The target is a lipocalin-like domain-containing protein from Hanstruepera. Its site spans loops, strands and helical segments.

Target sequence: MKVLLSLFFTFVVISAYSQNIAIEGTYEFKLATSNAVIEDILILNADGTFTFHEYDKHEGGVPPERNTFGKGKWKLENQIVTFLVSESDIVEKYTLDFNNSKARFIVKSPRDKSDKVVPTSLKFFKSDVFWIVKRNFIKK

The binder is a nanobody with this starting sequence: QVQLVESGGGLVQPRGSLRLSCAASGFTFSNYTMSWYRQAPGKEREMVSTITRFGKPLNYSDSVKGRFTISRDNAKNTVYLHMNSLKPEDTAVYYCNADQRPGEPWGQGTQVTVSS

Co-folded model of the target and the binder:
């Protein structure tokens, strides 16, 4: 009885703690084909800021290699991350404007006791940066 | 459907000036960073200048810095390129684009020819 209650309390604490740290961090999307490489890094910081970096290399591209950057703030509400970009966030180097972009925060439900693997990820479903829509960013 | 219509090109003498215009439609123009590009015969298309949705110039290529000025009028859905001190190497077809739209159509462009 006491041992079972102690183990249950421990599991609940661990689960709650893991949920609290699951969203902040580094998320990646990678695509490699015979004539293109795309490597995206999205960082969600605990202070509510984000940075984004895309490296791309395309055969016959102009230029053949590019690095593009974005930054701003993020907020989470109901498993949806909304990206917010103000005038001060758009400066040289950081030219991508993710303002009002939205991604779904995907995580294995605490109620799902199966052996199913559900990677923690952010999947974009709305953006004026059209090429990011449907990209699924896996947490490192 | 997205349309971008460039105009204002022409034949000009060295050290002359031109103003290019790009009229945009089919999208919410005021939400987008806009850029000018150019392509000379036998060369790759290159970025010339970029302006934020707030009207803040971000970039000028080194070859045009100090000579060209980008601007926009969100009420008219138009981006401009003011070109001064023109040189023969500025001869190209000039295009505008909304950089954040993948697969966006290019306009027909506007020809700028600087005589030698």
């Amino acid at each position: 009885m006491k041992v079972l209650l102690s183990l249950f309390f421990t599991f609940v604490v661990i689960s709650a703690y893991s949920q609290n740290i699951a969203i902040e961090g580094t998320y990646e999307f990678k695509l490699a084909t015979s004539n293109a490489v795309i490597e995206d890094i999205l960082i969600l910081n605990a202070d509510g800021t984000f940075t984004f970096h895309e490296y791309d290399k395309h055969e016959g591209g102009v230029p053949p290699e590019r690095n593009t950057f974005g930054k701003g703030k993020w907020k989470l509400e109901n498993q949806i991350v909304t990206f917010l970009v103000s005038e001060s966030d758009i400066v040289e180097k950081y030219t991508l404007d993710f303002n009002n972009s939205k991604a779904r925060f995907i995580v294995k439900s605490p109620r799902d006791k199966s052996d199913k693997v559900v990677p923690t990820s952010l999947k974009f479903f709305k953006s004026d940066v059209f090429w990011i829509v449907k990209r699924n960013f896996i947490k490192k | 459907q997205v349309q971008l219509v460039e105009s204002g090109g022409g034949l000009v003498q060295p050290r002359g000036s031109l103003r290019l215009s790009c009229a945009a439609s089919g999208f919410t123009f005021s939400n987008y960073t806009m850029s000018w590009y150019r392509q000379a015969p036998g060369k790759e298309r290159e970025m010339v200048s970029t302006i934020t949705r707030f009207g803040k110039p971000l970039n000028y290529s080194d070859s045009v810095k100090g000579r060209f000025t980008i601007s926009r009028d969100n009420a008219k859905n138009t981006v401009y390129l003011h070109m001064n001190s023109l040189k023969p190497e500025d001869t190209a077809v000039y295009y505008c684009n909304a950089d954040q739209r993948p697969g966006e159509p290019w306009g027909q462009g506007t020809q700028v020819t600087v005589s030698s």

Numbering is sequential along each chain rather than by an antibody scheme. Structures and outcomes are computed rather than measured, with each effect resting on how a modelled interface scores.

Problem: The starting design receives Q to S at position 100, P to Y at position 102 and E to Y at position 104, all in its CDR3 loop. What happens?

Solution: Predicted affinity increases, and this variant becomes the running best. The starting design has no reliable placement on the target, but this one does. Binder Y102 lies against target I38, E54, F130 and W131 and hydrogen-bonds to E54, while binder Y104 meets target F130. Binder S100 has no consistent partner. Aromatic rings plausibly suit this partly aromatic surface, although the trial isolates none of the mutations.

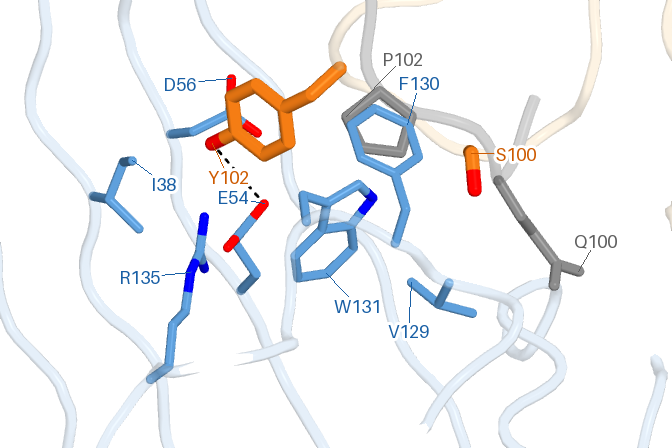
P to Y at position 102 and Q to S at position 100, with old side chains gray, new ones orange, and target residues including E54, F130 and W131 blue. These views use one predicted model apiece and draw its polar contacts as dashes; only those that persist from model to model count as bonds in the text.

Problem: What follows from T to V at position 33 in CDR1, with S to Y at position 100, Y to E at position 102 and Y to N at position 104?

Solution: Predicted binding is greatly reduced, and the binder cannot be placed reliably. Binder T33 and S100 have little contact to lose, but both tyrosines touching target F130 are gone. The new glutamate might also be repelled by target E54.

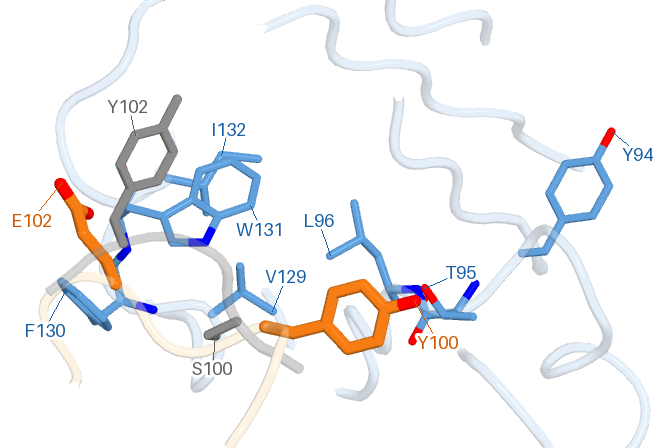
Y to E at position 102 and S to Y at position 100, overlaid on the earlier pose with target T95, F130 and W131.

Problem: How does D to E at position 99, in CDR3, fare?

Solution: It scores below the running best. Binder D99 has no stable target contact here, yet lengthening it by a methylene group leaves the binding mode uncertain. The contacts do not explain why.

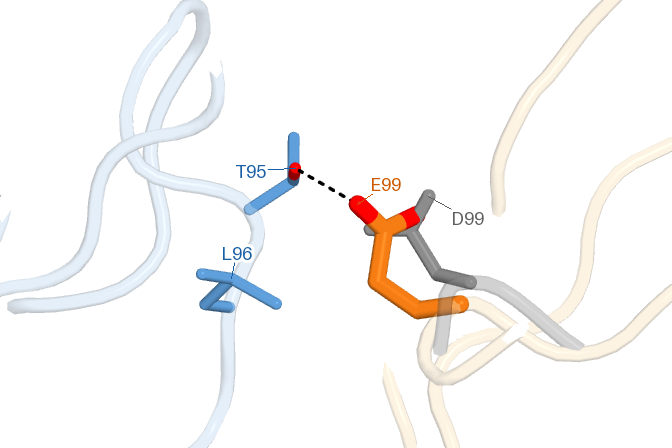
D to E at position 99, with target T95 and L96.

Problem: In CDR2, R to Q at position 53 and L to R at position 58 accompany D to Q at position 99 and R to D at position 101 in CDR3. What results?

Solution: The variant is far inferior by the score and has no dependable pose. In the running best, binder R53 forms a salt bridge with target D97, touches target N99 and hydrogen-bonds to the backbone of target V85. Binder L58 rests on target I90, V91 and T95. Removing the salt bridge or bringing charge to that largely hydrophobic patch could each be costly.

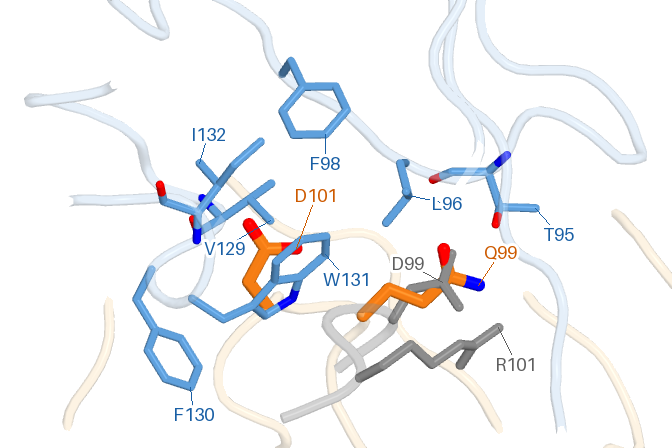
R to D at position 101 and D to Q at position 99, overlaid on the earlier pose with target L96, F130 and W131.

Problem: What is the effect of Y to F at position 102?

Solution: Predicted affinity decreases, and the placement becomes uncertain. Phenylalanine keeps the ring but lacks the hydroxyl available to bond with target E54, suggesting that this polar group helps hold the current arrangement.

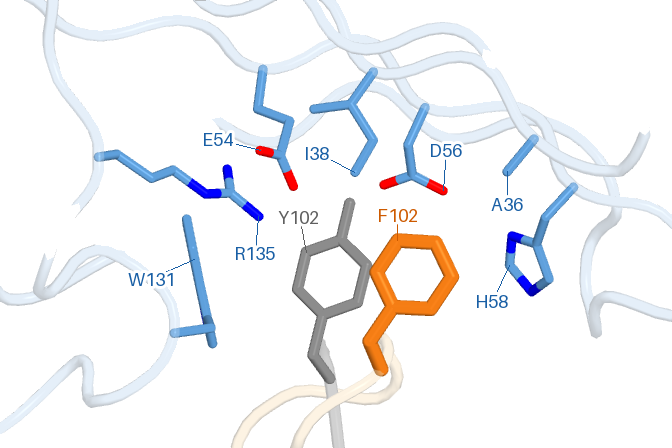
Y to F at position 102, with target I38, E54 and W131.

Problem: How does R to K at position 101 compare with the running best?

Solution: It scores far below. Binder R101 lies against target R66 despite their shared positive charge. Lysine keeps that charge, loses the flat guanidinium group and yields no convincing pose. The contacts leave the size of the drop unexplained.

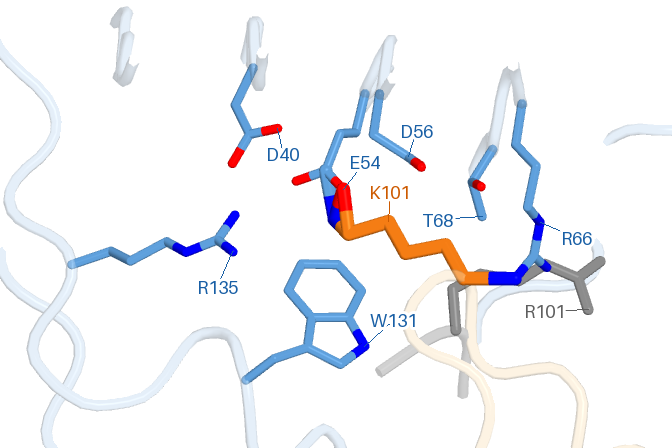
R to K at position 101, with target D56, R66 and T68.

Problem: What comes of F to W at position 54 and L to I at position 58 in CDR2, with Y to R at position 102 and Y to L at position 104?

Solution: Predicted binding is reduced, with no clear placement. In the running best, binder F54 touches target S86 and E87. The CDR2 mutations are conservative, so losing both rings beside target F130 is a plausible, though unisolated, cause.

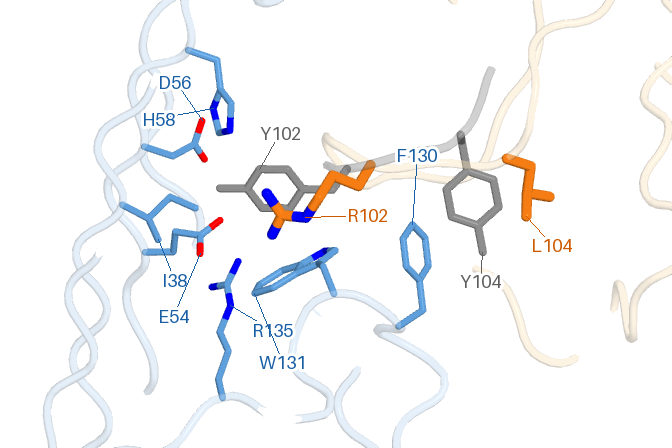
Y to R at position 102 and Y to L at position 104, with target E54, F130 and W131.

Problem: What does R to L at position 101 do?

Solution: Predicted binding is greatly improved, and the mutation joins the running best. Binder L101 sits against target F130, whereas arginine lies beside target R66. The likely benefit is an exchange of charge repulsion for hydrophobic contact, which lysine would not offer.

The wider interface shifts too. Binder F54, N59 and D99 gain target I90, E92 and T68 respectively, while binder L58 leaves target T95. Binder Y102 loses target F130 and its hydrogen bond to target E54, so that bond appears dispensable in this arrangement.

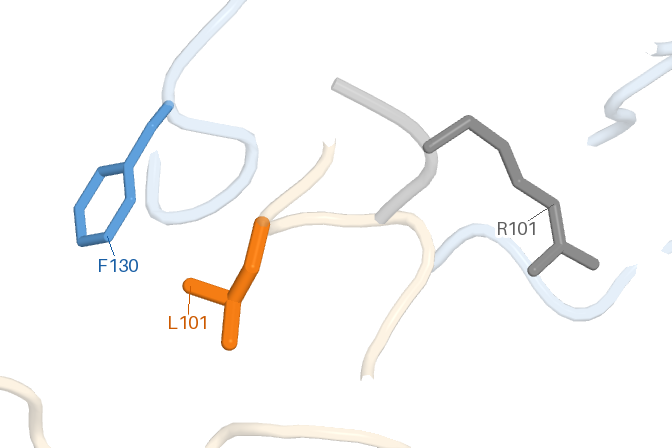
R to L at position 101 with target F130, the old binder overlaid on the new pose.

Problem: Y to F at position 32 in CDR1 comes with T to N at position 52 and N to R at position 59 in CDR2. What happens?

Solution: Predicted affinity decreases sharply. Binder F32 still touches target D128 and adds F130, but lacks the tyrosine's hydrogen bond to the D128 backbone. Binder positions 52 and 59 keep target I90 and E92 respectively. Binder D99 gains a hydrogen bond to target T95, while binder F54 loses target I90. The losses may matter, but no single mutation can be blamed.

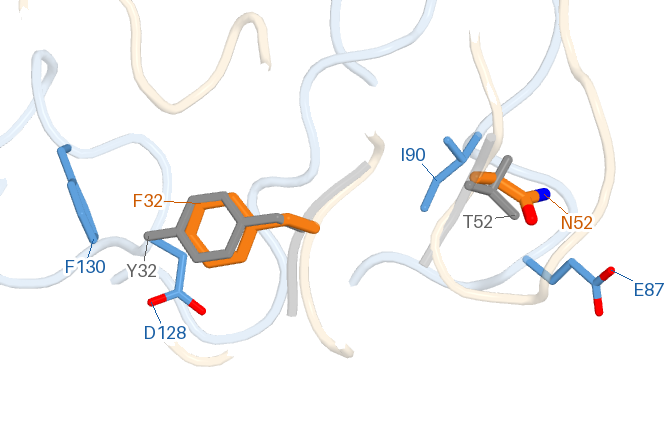
Y to F at position 32 and T to N at position 52, with target I90, D128 and F130.

Problem: How do R to W at position 53, N to I at position 59 and S to T at position 100 fare together?

Solution: They score far below the running best, without a trustworthy pose. Tryptophan cannot reproduce the salt bridge to target D97. Binder S100 by now touches target V129 and shares a backbone hydrogen bond with target F130, a close approach that branched threonine might disturb.

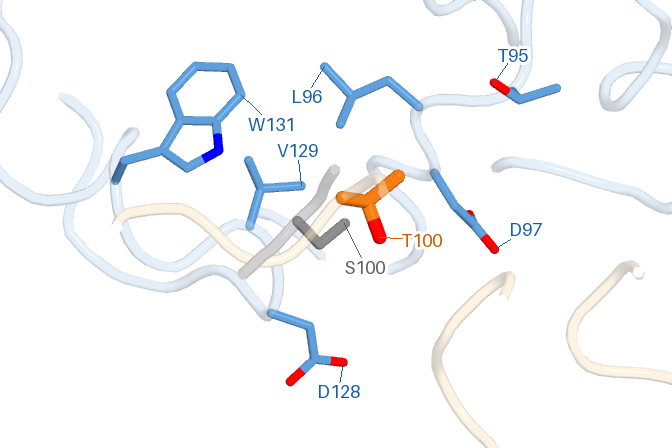
S to T at position 100, overlaid on the earlier pose with target D128, V129 and W131.

Problem: What results from D to I at position 99, Y to D at position 102 and Y to H at position 104?

Solution: Predicted binding is strongly reduced, and the pose becomes doubtful. In the running best, binder D99 forms a salt bridge with target R66, which isoleucine cannot make. Binder Y102 and Y104 rest on target R66 and F130 respectively, and smaller polar replacements may cover them poorly.

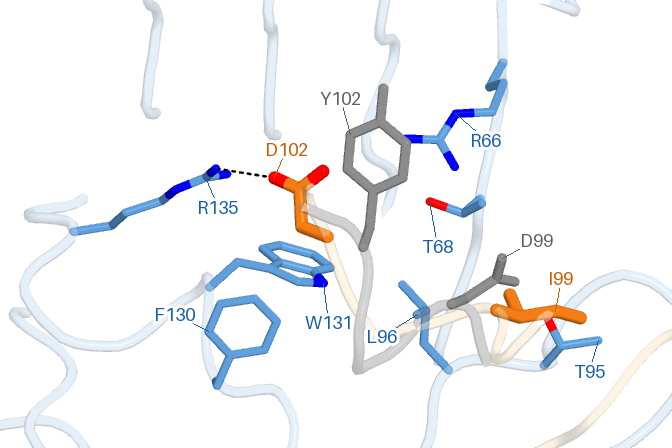
Y to D at position 102 and D to I at position 99, with target R66, T68 and W131.

Problem: What about Y to L at position 32, L to W at position 58, Y to F at position 102 and Y to W at position 104?

Solution: This variant is far inferior by the score. Binder L32 touches target D128 without the hydrogen bond, binder W104 loses target F130, and binder N59 loses target E92. Binder W58 trades target V91 for T95. New contacts from binder F102 to target H58 and binder N31 to target D128 apparently do not compensate.

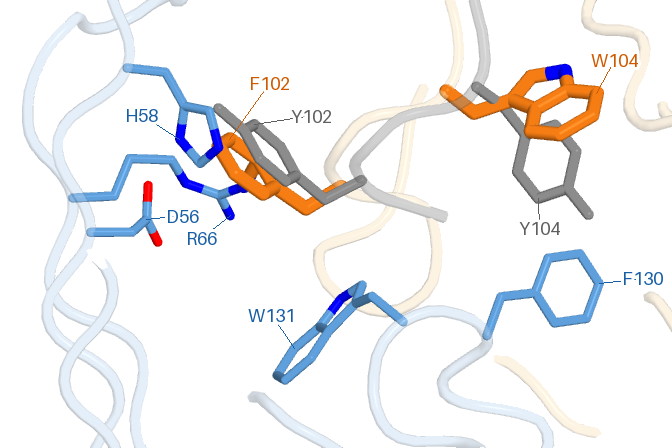
Y to F at position 102 and Y to W at position 104, with target H58, R66 and F130.

Problem: What does F to W at position 54 do alone?

Solution: Predicted binding is essentially unchanged, and the mutation is not kept. Either ring lies on target S86 and E87. Tryptophan loses target I90 while binder N59 gains a hydrogen bond to the target E92 backbone, possibly an even trade.

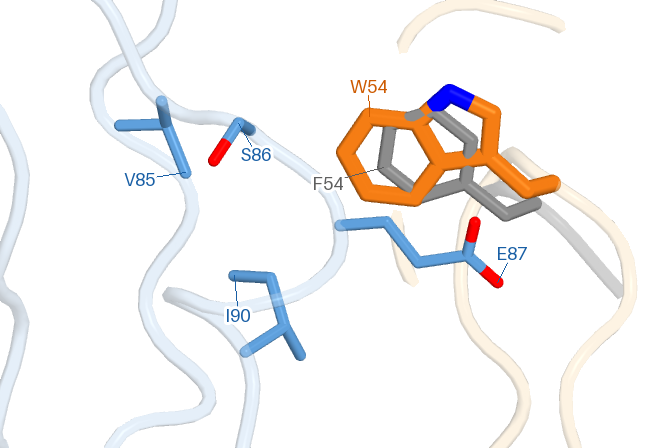
F to W at position 54, with target S86, E87 and I90.

Problem: What follows from T to V at position 33, F to W at position 54, Y to R at position 102 and Y to L at position 104?

Solution: Predicted affinity decreases greatly, and no reliable pose emerges. Binder W54 is tolerated alone, and binder T33 only grazes the target. Arginine replacing the ring beside target R66 may bring repulsion, while leucine removes an aromatic partner of target F130.

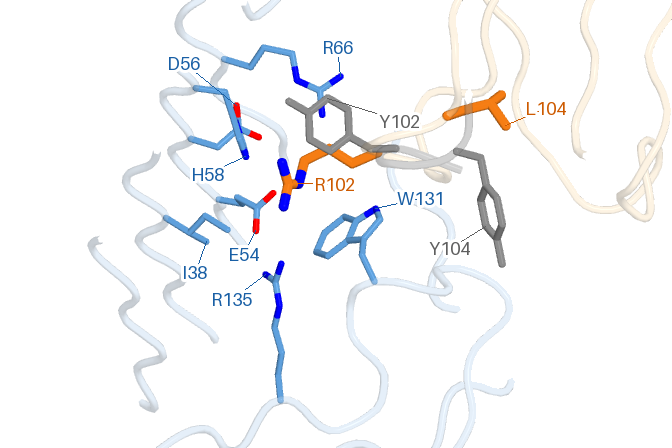
Y to R at position 102 and Y to L at position 104, with target H58, R66 and W131.

Problem: How do Y to S at position 32, F to W at position 54 and L to I at position 58 compare?

Solution: They score about level with the running best, which stays. Binder S32 loses target D128, W54 loses target I90, I58 loses target V91, and R53 packs less against target D97. In possible compensation, binder N31 reaches target D128, binder K56 meets target E87, and binder N59 bonds to the target E92 backbone. Binder Y32 therefore seems replaceable in some settings.

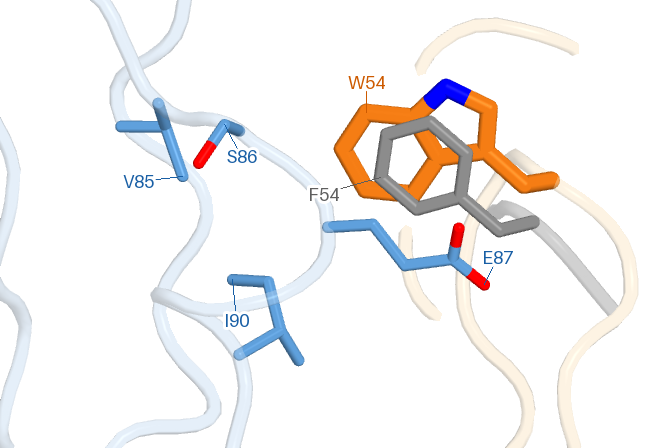
F to W at position 54, with target V85, S86, E87 and I90.

Problem: What results from T to N at position 33, F to W at position 54, L to I at position 58 and D to E at position 99?

Solution: The variant is superior by the score and becomes the running best. Where threonine only grazes, binder N33 hydrogen-bonds to the target T95 backbone. Binder E99 gives up the salt bridge to target R66, keeps target T68 and W131, and adds hydrogen bonds to target T95 and the L96 backbone. Binder W54 retains target S86, E87 and I90, binder I58 makes only faint contact, and binder N59 bonds to the target E92 backbone. The new polar network plausibly helps, but E99 alone scores lower in an earlier background, so credit belongs to the combination.

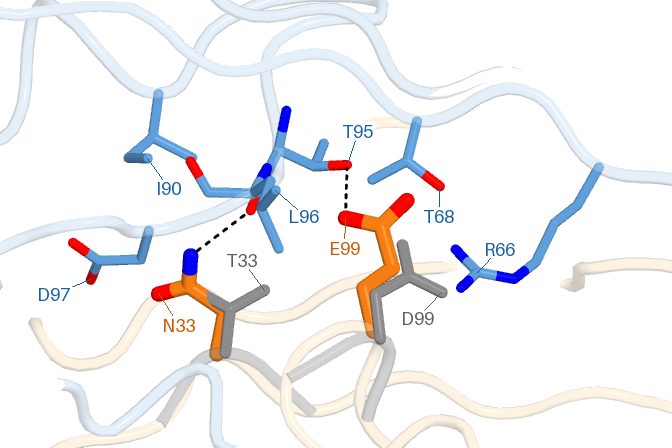
D to E at position 99 and T to N at position 33, with target T68, T95 and L96.

This design is the overall best, scoring far above the start: QVQLVESGGGLVQPRGSLRLSCAASGFTFSNYNMSWYRQAPGKEREMVSTITRWGKPINYSDSVKGRFTISRDNAKNTVYLHMNSLKPEDTAVYYCNAESLYGYPWGQGTQVTVSS

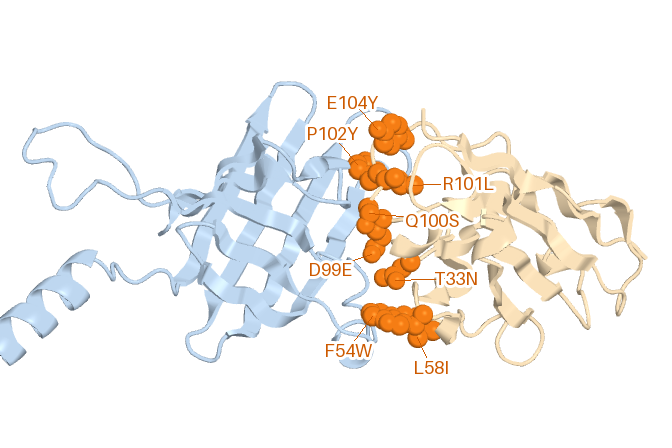
The final complex, with the target pale blue, the binder pale orange and the mutated side chains as orange spheres.

The predictions favor a binder that meets target V129 and F130 with small S100, hydrophobic L101 and aromatic Y104, while laying Y102 against target R66. They favor hydrogen-bonding side chains at binder positions 33 and 99 for target T95 and L96, at 31 or 32 for target D128, and at 59 for target E92. Arginine at binder position 53 pairs with target D97, and either phenylalanine or tryptophan at 54 covers target S86 and E87. They disfavor positive charge near target R66, and combinations that remove binder R53 or both CDR3 tyrosines.